The target is a rhodanese-like domain-containing protein from Myxococcota. Its binding site combines loops rich in cysteine and proline with short stretches of helix that bring both greasy and charged side chains to the surface.

The target sequence: MRSSSPRVPRRAFVAGALSVALAACKKGDDTATEASIGPLLAPSALAARVDDIKGGKVAVLYVGPDALFGRGHVPGARNVGAVDSEGGRRALSEELAAIPAETDIVLYCGCCPVRSCPNIRPASAALRKLGRANAHVLDLPTRFSTDWSDKGYPVERS

The starting design, a 64-residue minibinder: SERRRRLYRRLFRLLREAARRGDDGMIDALEDALFEYQDDGGDDADFHRFLRRVDRIERRRRAA

The predicted pose of the binder on its target:
């Protein structure tokens, strides 16, 4: 009954995954960084789904500085705070308990280039441990204002 | 870099404390300093200037 699937060579998966990670072509300390934050989502792609955020099909989790959240954020984003402590990881777990397993998760920081935010990697790791390994990270190369607000995408303030 | 991430963690702490006090002036100053750093490229050449500006903002808050 299950005889055809076991033939898939494990060496091919490992080789393919390693090649992709090594082929990033980025120099310095960012190659491991990109692998650790998970798949990226373009701002235009998330902006096209704002109705899905409001309707609950997409959950956007903000892990940037609390003080900047109210000054502008993705519509419907949830301010979950830093995830680099036990308390922060517990708070994320509590937020996820209210989010259906089938809901798409998008994580973002907003303060800074996505790869420079100190909160993204801990939050991504926590999401993987909590069963949300397919969550995306919003790719803000500079910051929220430059890569979202100034592009004319919808902004919520609180 | 680890040095840059440490500065961002410090910035997050300063922003959190300013928000708890309702100190919008300090939040504005920190945000302006951050945006200037990022608009200048956000690299190591600008890092020490950014750090000094953050230090100055923090000192002024304590004096007030």
């Amino acid at each position: 009954m299950r005889s055809s699937s076991p033939r898939v060579p494990r060496r091919a998966f490992v080789a393919g995954a390693l090649s992709v990670a090594l082929a990033a072509c980025k120099k310095g300390d960012d190659t491991a960084t990109e692998a650790s934050i998970g798949p990226l989502l373009a701002p235009s792609a998330l902006a096209a789904r704002v109705d899905d955020i409001k309707g609950g099909k997409v959950a956007v989790l903000y892990v940037g500085p609390d003080a900047l959240f109210g000054r502008g954020h993705v519509p419907g984003a949830r301010n979950v705070g830093a995830v680099d402590s036990e308390g922060g990881r517990r708070a994320l777990s509590e937020e996820l308990a209210a989010i259906p397993a089938e809901t798409d998760i998008v994580l973002y920081c907003g303060c800074c280039p996505v790869r420079s935010c100190p909160n993204i990697r801990p939050a991504s790791a926590a999401l993987r441990k909590l069963g949300r390994a397919n969550a995306h990270v919003l790719d803000l190369p500079t910051r929220f204002s430059t890569d979202w607000s100034d592009k004319g995408y919808p902004v919520e303030r609180s | 870099s680890e040095r840059r991430r440490r500065l961002y963690r410090r910035l997050f702490r300063l922003l959190r404390e300013a928000a708890r006090r309702g100190d919008d002036g300090m939040i504005d100053a920190l945000e302006d300093a951050l945006f200037e750093y990022q608009d200048d490229g956000g690299d190591d050449a600008d890092f020490h200037r950014f750090l000094r500006r953050v230090d100055r903002i923090e000192r002024r808050r304590r004096a007030a």

All structures here were modelled, and every effect on binding is a computational judgement of a predicted interface, with nothing measured.

The starting binder presented two helices. On the first, Tyr8 and Phe12 lay over the target's loops around Cys111 and Pro118, and Leu15 met the target's Pro65, Ala67 and Leu68. On the second, Asp28 and Glu31 formed salt bridges with the target's Arg71, while Phe35, Gln38 and Asp39 gathered around its Arg143. Each round changed the best design so far, the incumbent, and all changes were to the binder.

Round 1 combined Arg9Gln and Asp39Tyr, and the variant's affinity was estimated to be far below the incumbent's. Arg9 had rested against the target's Pro118, and Asp39 had paired with its Arg143. Glutamine offers a shorter side chain and tyrosine no negative charge, so either could have mattered. The variant had no reliable placement on the target to tell them apart.

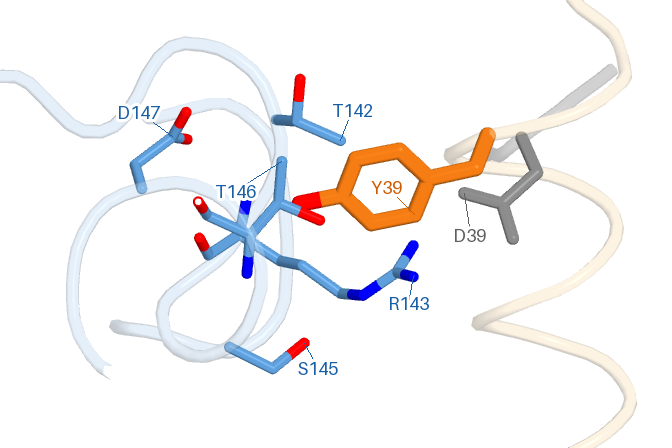
Asp39Tyr laid onto the earlier pose near the target's Thr142, Arg143 and Asp147, with the old side chain in gray, the new one in orange and target residues in blue. Here and below, any dashes link polar atoms that lie close in one sampled model; the discussion ignores those that don't recur across predictions.

Round 2 tried Asp39Trp alone, and predicted binding weakened sharply. The salt bridge to the target's Arg143 was no longer possible, and no trustworthy pose emerged. An aromatic ring can stack against arginine, but here it apparently could not replace a small, charged partner.

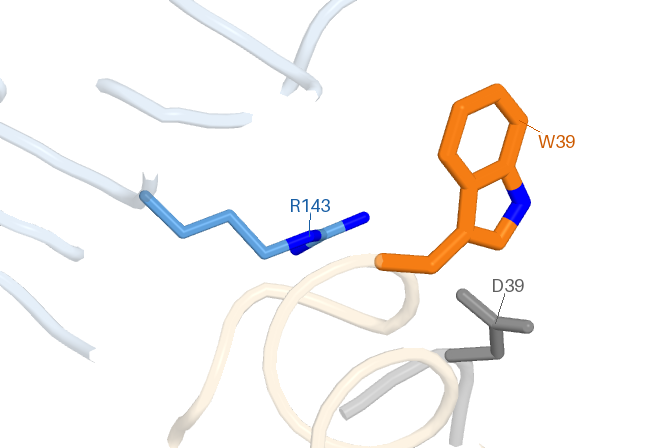
Asp39Trp beside the target's Arg143.

Round 3 made Gln38Tyr, a variant expected to bind more weakly than the incumbent. Glutamine had hydrogen-bonded to both the backbone of the target's Cys111 and its Arg143. Tyrosine instead leaned on the target's Cys112, Pro113 and Ser116, and the whole binder shifted. Its Asp24 and Asp32 found salt bridges to the target's Arg71 and Arg143, while its Arg9 and Phe12 lost touch with the target's Pro118 and Cys117, respectively. The new contacts seem not to have repaid the loss of the amide's bridging role.

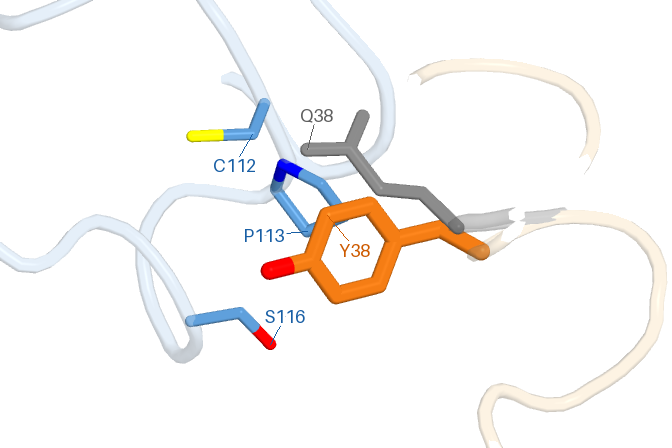
Gln38Tyr with the target's Cys112, Pro113 and Ser116, the old binder laid onto the new pose.

In round 4, introducing Arg5Gly and Ala19Ile greatly weakened computed binding. Arg5 had sat near the like-charged Arg121 of the target, and Ala19 had touched its Ala67. Removing a repulsion sounds helpful, but glycine tends to destabilize helices, and branched isoleucine needs more room than alanine. With no dependable pose, both explanations remained guesses.

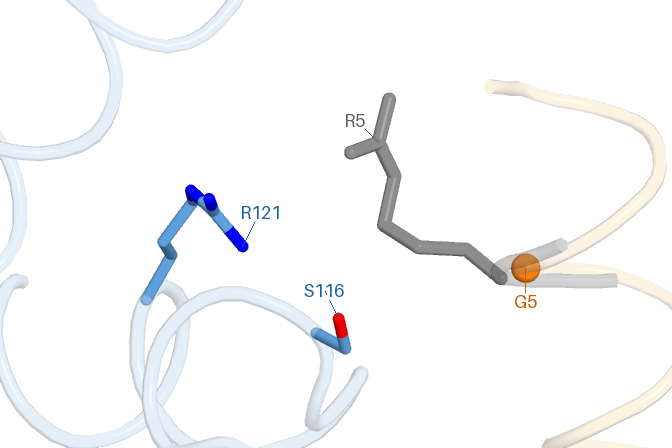
Arg5Gly laid onto the earlier pose near the target's Ser116 and Arg121.

Round 5 brought Glu31Asp and Leu34His: likely a much poorer binder. Glu31 had reached the target's Arg71, while Leu34 had only grazed its Cys111. Aspartate keeps the charge but shortens the reach, and histidine puts a polar ring in place of a greasy side chain. The variant could not be placed with confidence, and neither change could be singled out.

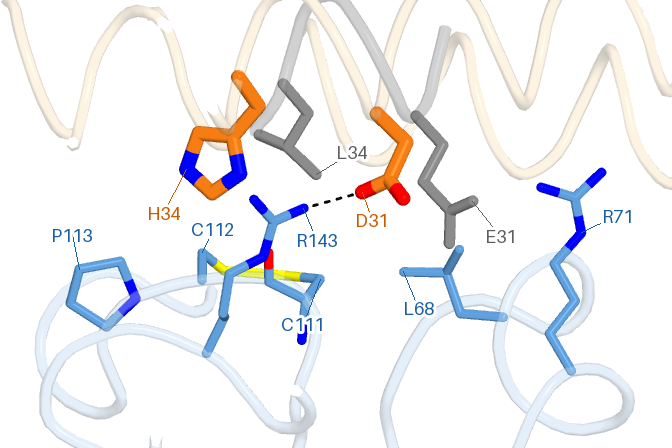
Glu31Asp and Leu34His among the target's Leu68, Arg71, Cys111 and Arg143.

Round 6 paired Arg5Leu with Glu31Pro, and estimated affinity fell far below the incumbent's. Leu5 escaped the repulsion from the target's Arg121 and settled against its Ser116 and Pro118. Pro31 touched the target's Leu68 but gave up the salt bridge to its Arg71. The binder's Asp24 and Asp32 gained salt bridges, yet its Gln38 lost its hydrogen bonds. Proline disrupts helical backbones, which makes it the natural suspect, though it was not tested alone.

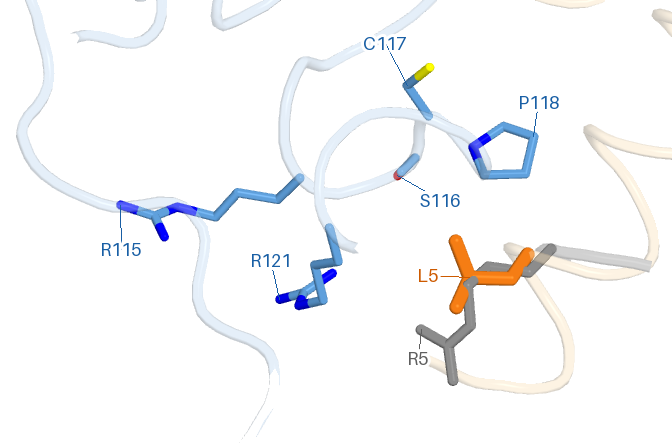
Arg5Leu near the target's Ser116, Pro118 and Arg121.

With Leu15Val in round 7, modelled binding dropped steeply. Leucine had covered the target's Pro65, Ala67 and Leu68, whereas the valine variant had no convincing pose. Valine is also hydrophobic, but it is shorter and branches next to the backbone, so it probably suited both that patch and the helix less well.

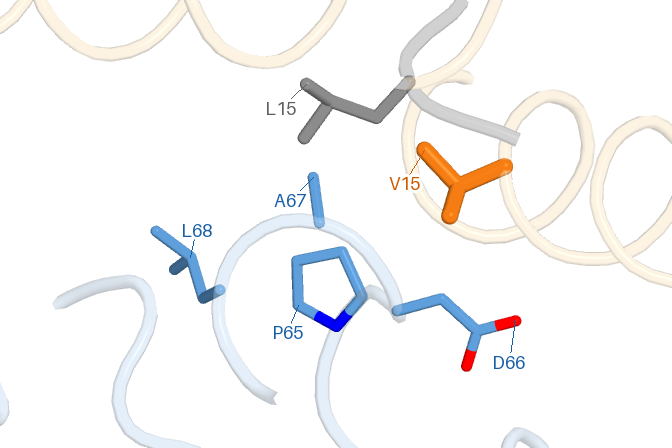
Leu15Val facing the target's Pro65, Asp66, Ala67 and Leu68.

Round 8 made Tyr8Asp and Phe12Val, a variant predicted to bind far more weakly. Tyr8 had lain across the target's Cys111, Cys112, Ser116 and Pro118, and Phe12 had nestled among its Pro65, Cys109, Cys111, Cys117, Pro118 and Asn119. Flat rings suit such sulfur- and proline-rich surfaces. Replacing both, with a charge and a small branched group, presumably stripped away much of that fit, and no reliable complex was found.

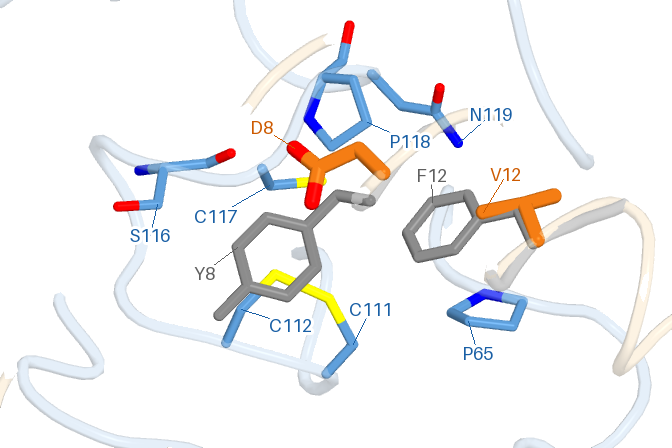
Phe12Val and Tyr8Asp laid onto the earlier pose over the target's Pro65, Cys111, Cys112, Cys117 and Pro118.

When round 9 introduced Ile27Leu and Asp39Glu, predicted binding was severely weakened. Ile27 had lain against the target's Ala67 and Arg71, and Asp39 had paired with its Arg143. Both changes preserve chemical character while altering shape, which hints that geometry mattered at one position or both. The pose was too uncertain to say which.

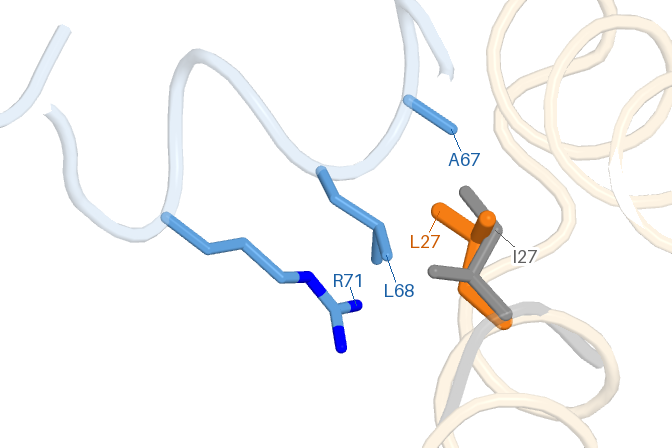
Ile27Leu laid onto the earlier pose beside the target's Ala67, Leu68 and Arg71.

Round 10 tried Phe35Glu with Gln38Val: likely far poorer than the incumbent. Both original residues had touched the target's Arg143. Glutamate might in principle pair with that arginine, but valine cannot make the side-chain hydrogen bonds of Gln38. That loss would fit round 3, although the paired changes and the lack of a credible pose left the cause open.

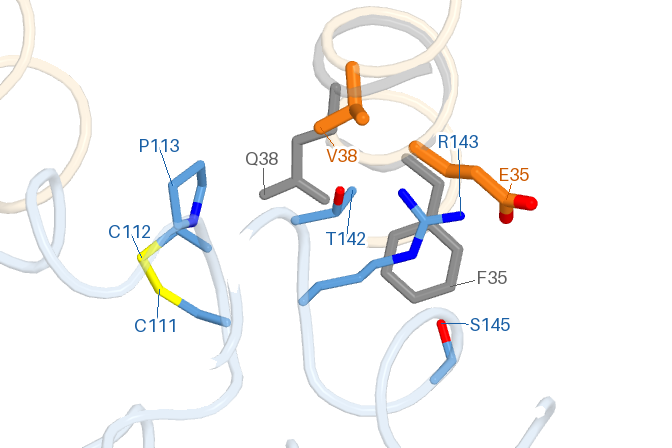
Gln38Val and Phe35Glu laid onto the earlier pose near the target's Cys111, Pro113 and Arg143.

Round 11 made Ala19Ser, and estimated affinity stayed close to the incumbent's. Alanine had rested on the target's Ala67, while serine only brushed it and found no partner for its hydroxyl. That small contact apparently contributed little. The starting design remained the incumbent.

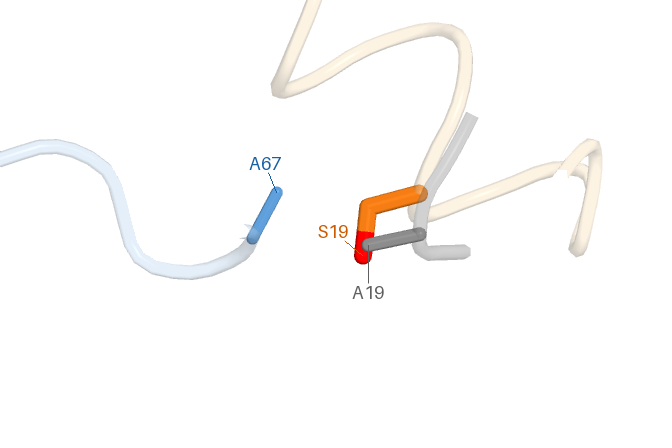
Ala19Ser next to the target's Ala67.

With Ala19Gln in round 12, predicted binding improved. Glutamine kept the contact with the target's Ala67 and extended to its Asp66, lying against it and forming a hydrogen bond. The longer polar side chain seems to have reached a partner that serine could not. This variant became the incumbent, and Gln19 was carried forward.

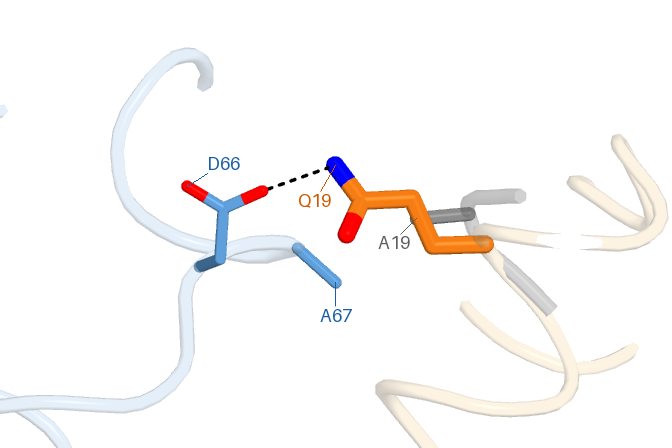
Ala19Gln with the target's Asp66 and Ala67.

Round 13 combined Asp28Asn and Leu34Ile, giving a variant expected to bind much more weakly than the new incumbent. Asn28 still hydrogen-bonded to the target's Arg71, but the charge pairing was gone. Where Leu34 had skimmed the target's Cys111, Ile34 made a backbone hydrogen bond to its Arg143. Meanwhile the binder's Tyr8 slid from the target's Cys111 and Pro118 toward its Pro113, and the binder's Phe35 left the target's Arg143. The lost charge and this rearrangement were both plausible costs.

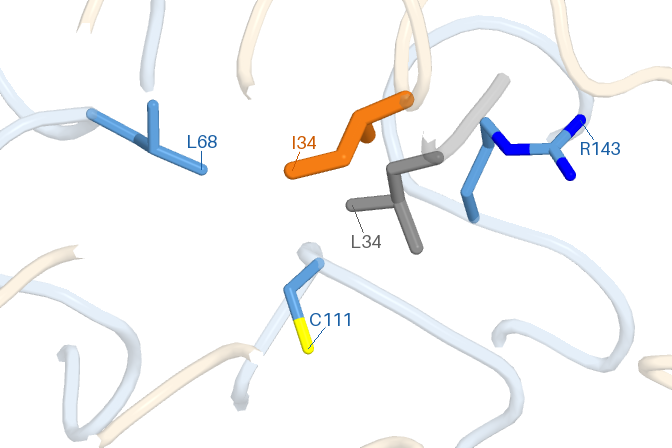
Leu34Ile near the target's Leu68, Cys111 and Arg143.

Introducing Arg4Leu and Phe12Gly in round 14 greatly weakened modelled binding. Position 4 made only glancing contact with the target's Ser116, before and after. Position 12, however, went from filling the space among the target's cysteines and prolines to scarcely reaching its Pro65, and the binder's Tyr8 lost the target's Cys111. The missing ring was the likelier cause, in keeping with round 8, though Phe12 was never changed alone.

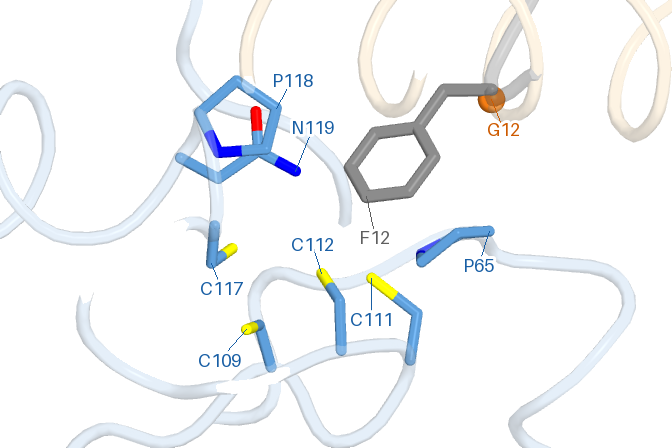
Phe12Gly with the target's Pro65, Cys109, Cys111, Cys117, Pro118 and Asn119.

Round 15 tested Asp28Trp by itself: likely a far poorer binder. Aspartate's salt bridge to the target's Arg71 vanished, and tryptophan found no lasting contact. The effects spread, with the binder's Leu15 losing the target's Leu68 and its Gln19 losing the hydrogen bond to the target's Asp66. Together with round 13, this suggested that a negative charge at position 28 helped hold the binder in register.

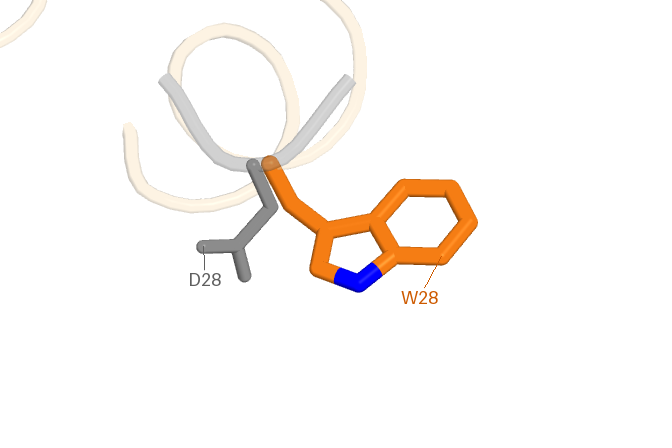
Asp28Trp with the old binder laid onto the new pose and no target residue close enough to be drawn.

Round 16 made Phe35Asn, and estimated affinity was about level with the incumbent's. Like phenylalanine, asparagine lay against the target's Arg143, and it added a backbone hydrogen bond to that residue. The binder's Leu34 also settled onto the target's Cys111. The ring was therefore apparently dispensable, but the change was not kept.

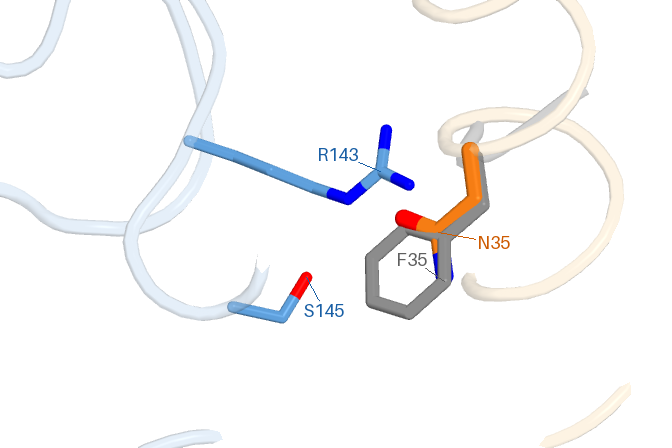
Phe35Asn beside the target's Arg143 and Ser145.

Round 17 paired Leu34Lys with Phe35Asn, and predicted binding improved. Where leucine had only grazed the target's Cys111, lysine lay along it and hydrogen-bonded to its backbone, despite coming near the like-charged Arg143 of the target. Asn35 now bonded to that arginine through both side chain and backbone. The binder's Gln38 gained contact with the target's Pro113, while its Tyr8 lost the target's Cys111. Since Phe35Asn alone had been neutral, the gain seemed to need Lys34, though whether lysine would help without Asn35 went untested. Both changes were kept.

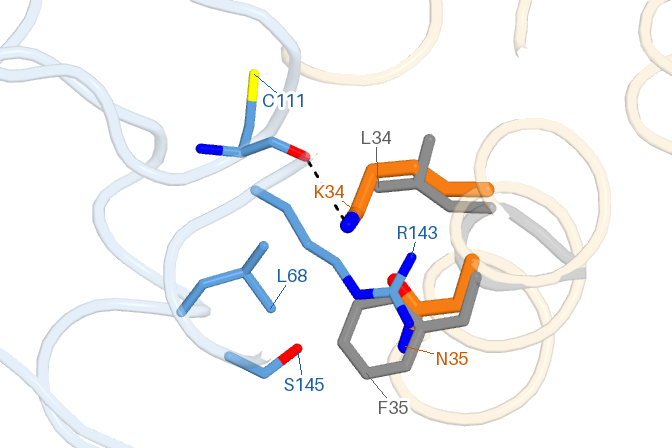
Leu34Lys and Phe35Asn with the target's Leu68, Cys111, Arg143 and Ser145.

That variant was the best design overall. Carrying Ala19Gln, Leu34Lys and Phe35Asn, it had a confidently modelled interface and was predicted to bind far better than the starting design.

The final sequence: SERRRRLYRRLFRLLREAQRRGDDGMIDALEDAKNEYQDDGGDDADFHRFLRRVDRIERRRRAA

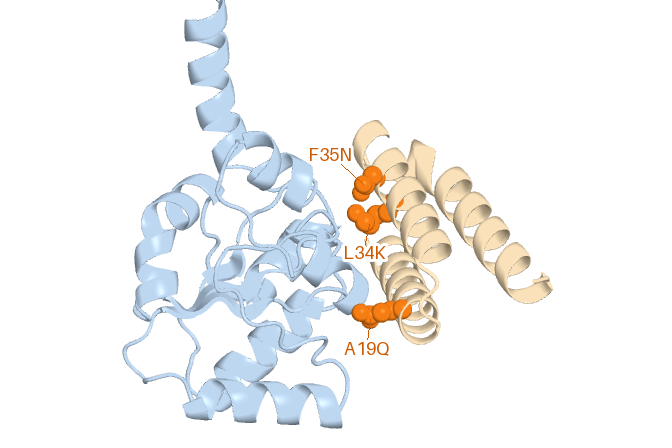
The final complex, with the target in pale blue, the binder in pale orange and the side chains that differ from the start as orange spheres.

For this target, the predictions favor a hydrophobic first helix with polar contacts around it. That means aromatic rings at binder positions 8 and 12 over the target's cysteine and proline loops, leucine at 15 against its Pro65 and Leu68, and glutamine at 19 to reach its Asp66. On the second helix, they favor the binder's Asp28 and Glu31 facing the target's Arg71, and its Asn35, Gln38 and Asp39 around the target's Arg143, with Lys34 and Gln38 bonding to the backbone of the target's Cys111. The evidence for positions 8, 12 and 31 came from paired changes and is less direct.

The predictions argue against shrinking the hydrophobic side chains, putting bulky aromatics at 28, 38 or 39, and, more tentatively, placing glycine or proline in the helices. Even conservative swaps could be costly. The computed gains came from polar side chains that added hydrogen bonds at lightly engaged positions while leaving the main anchors in place.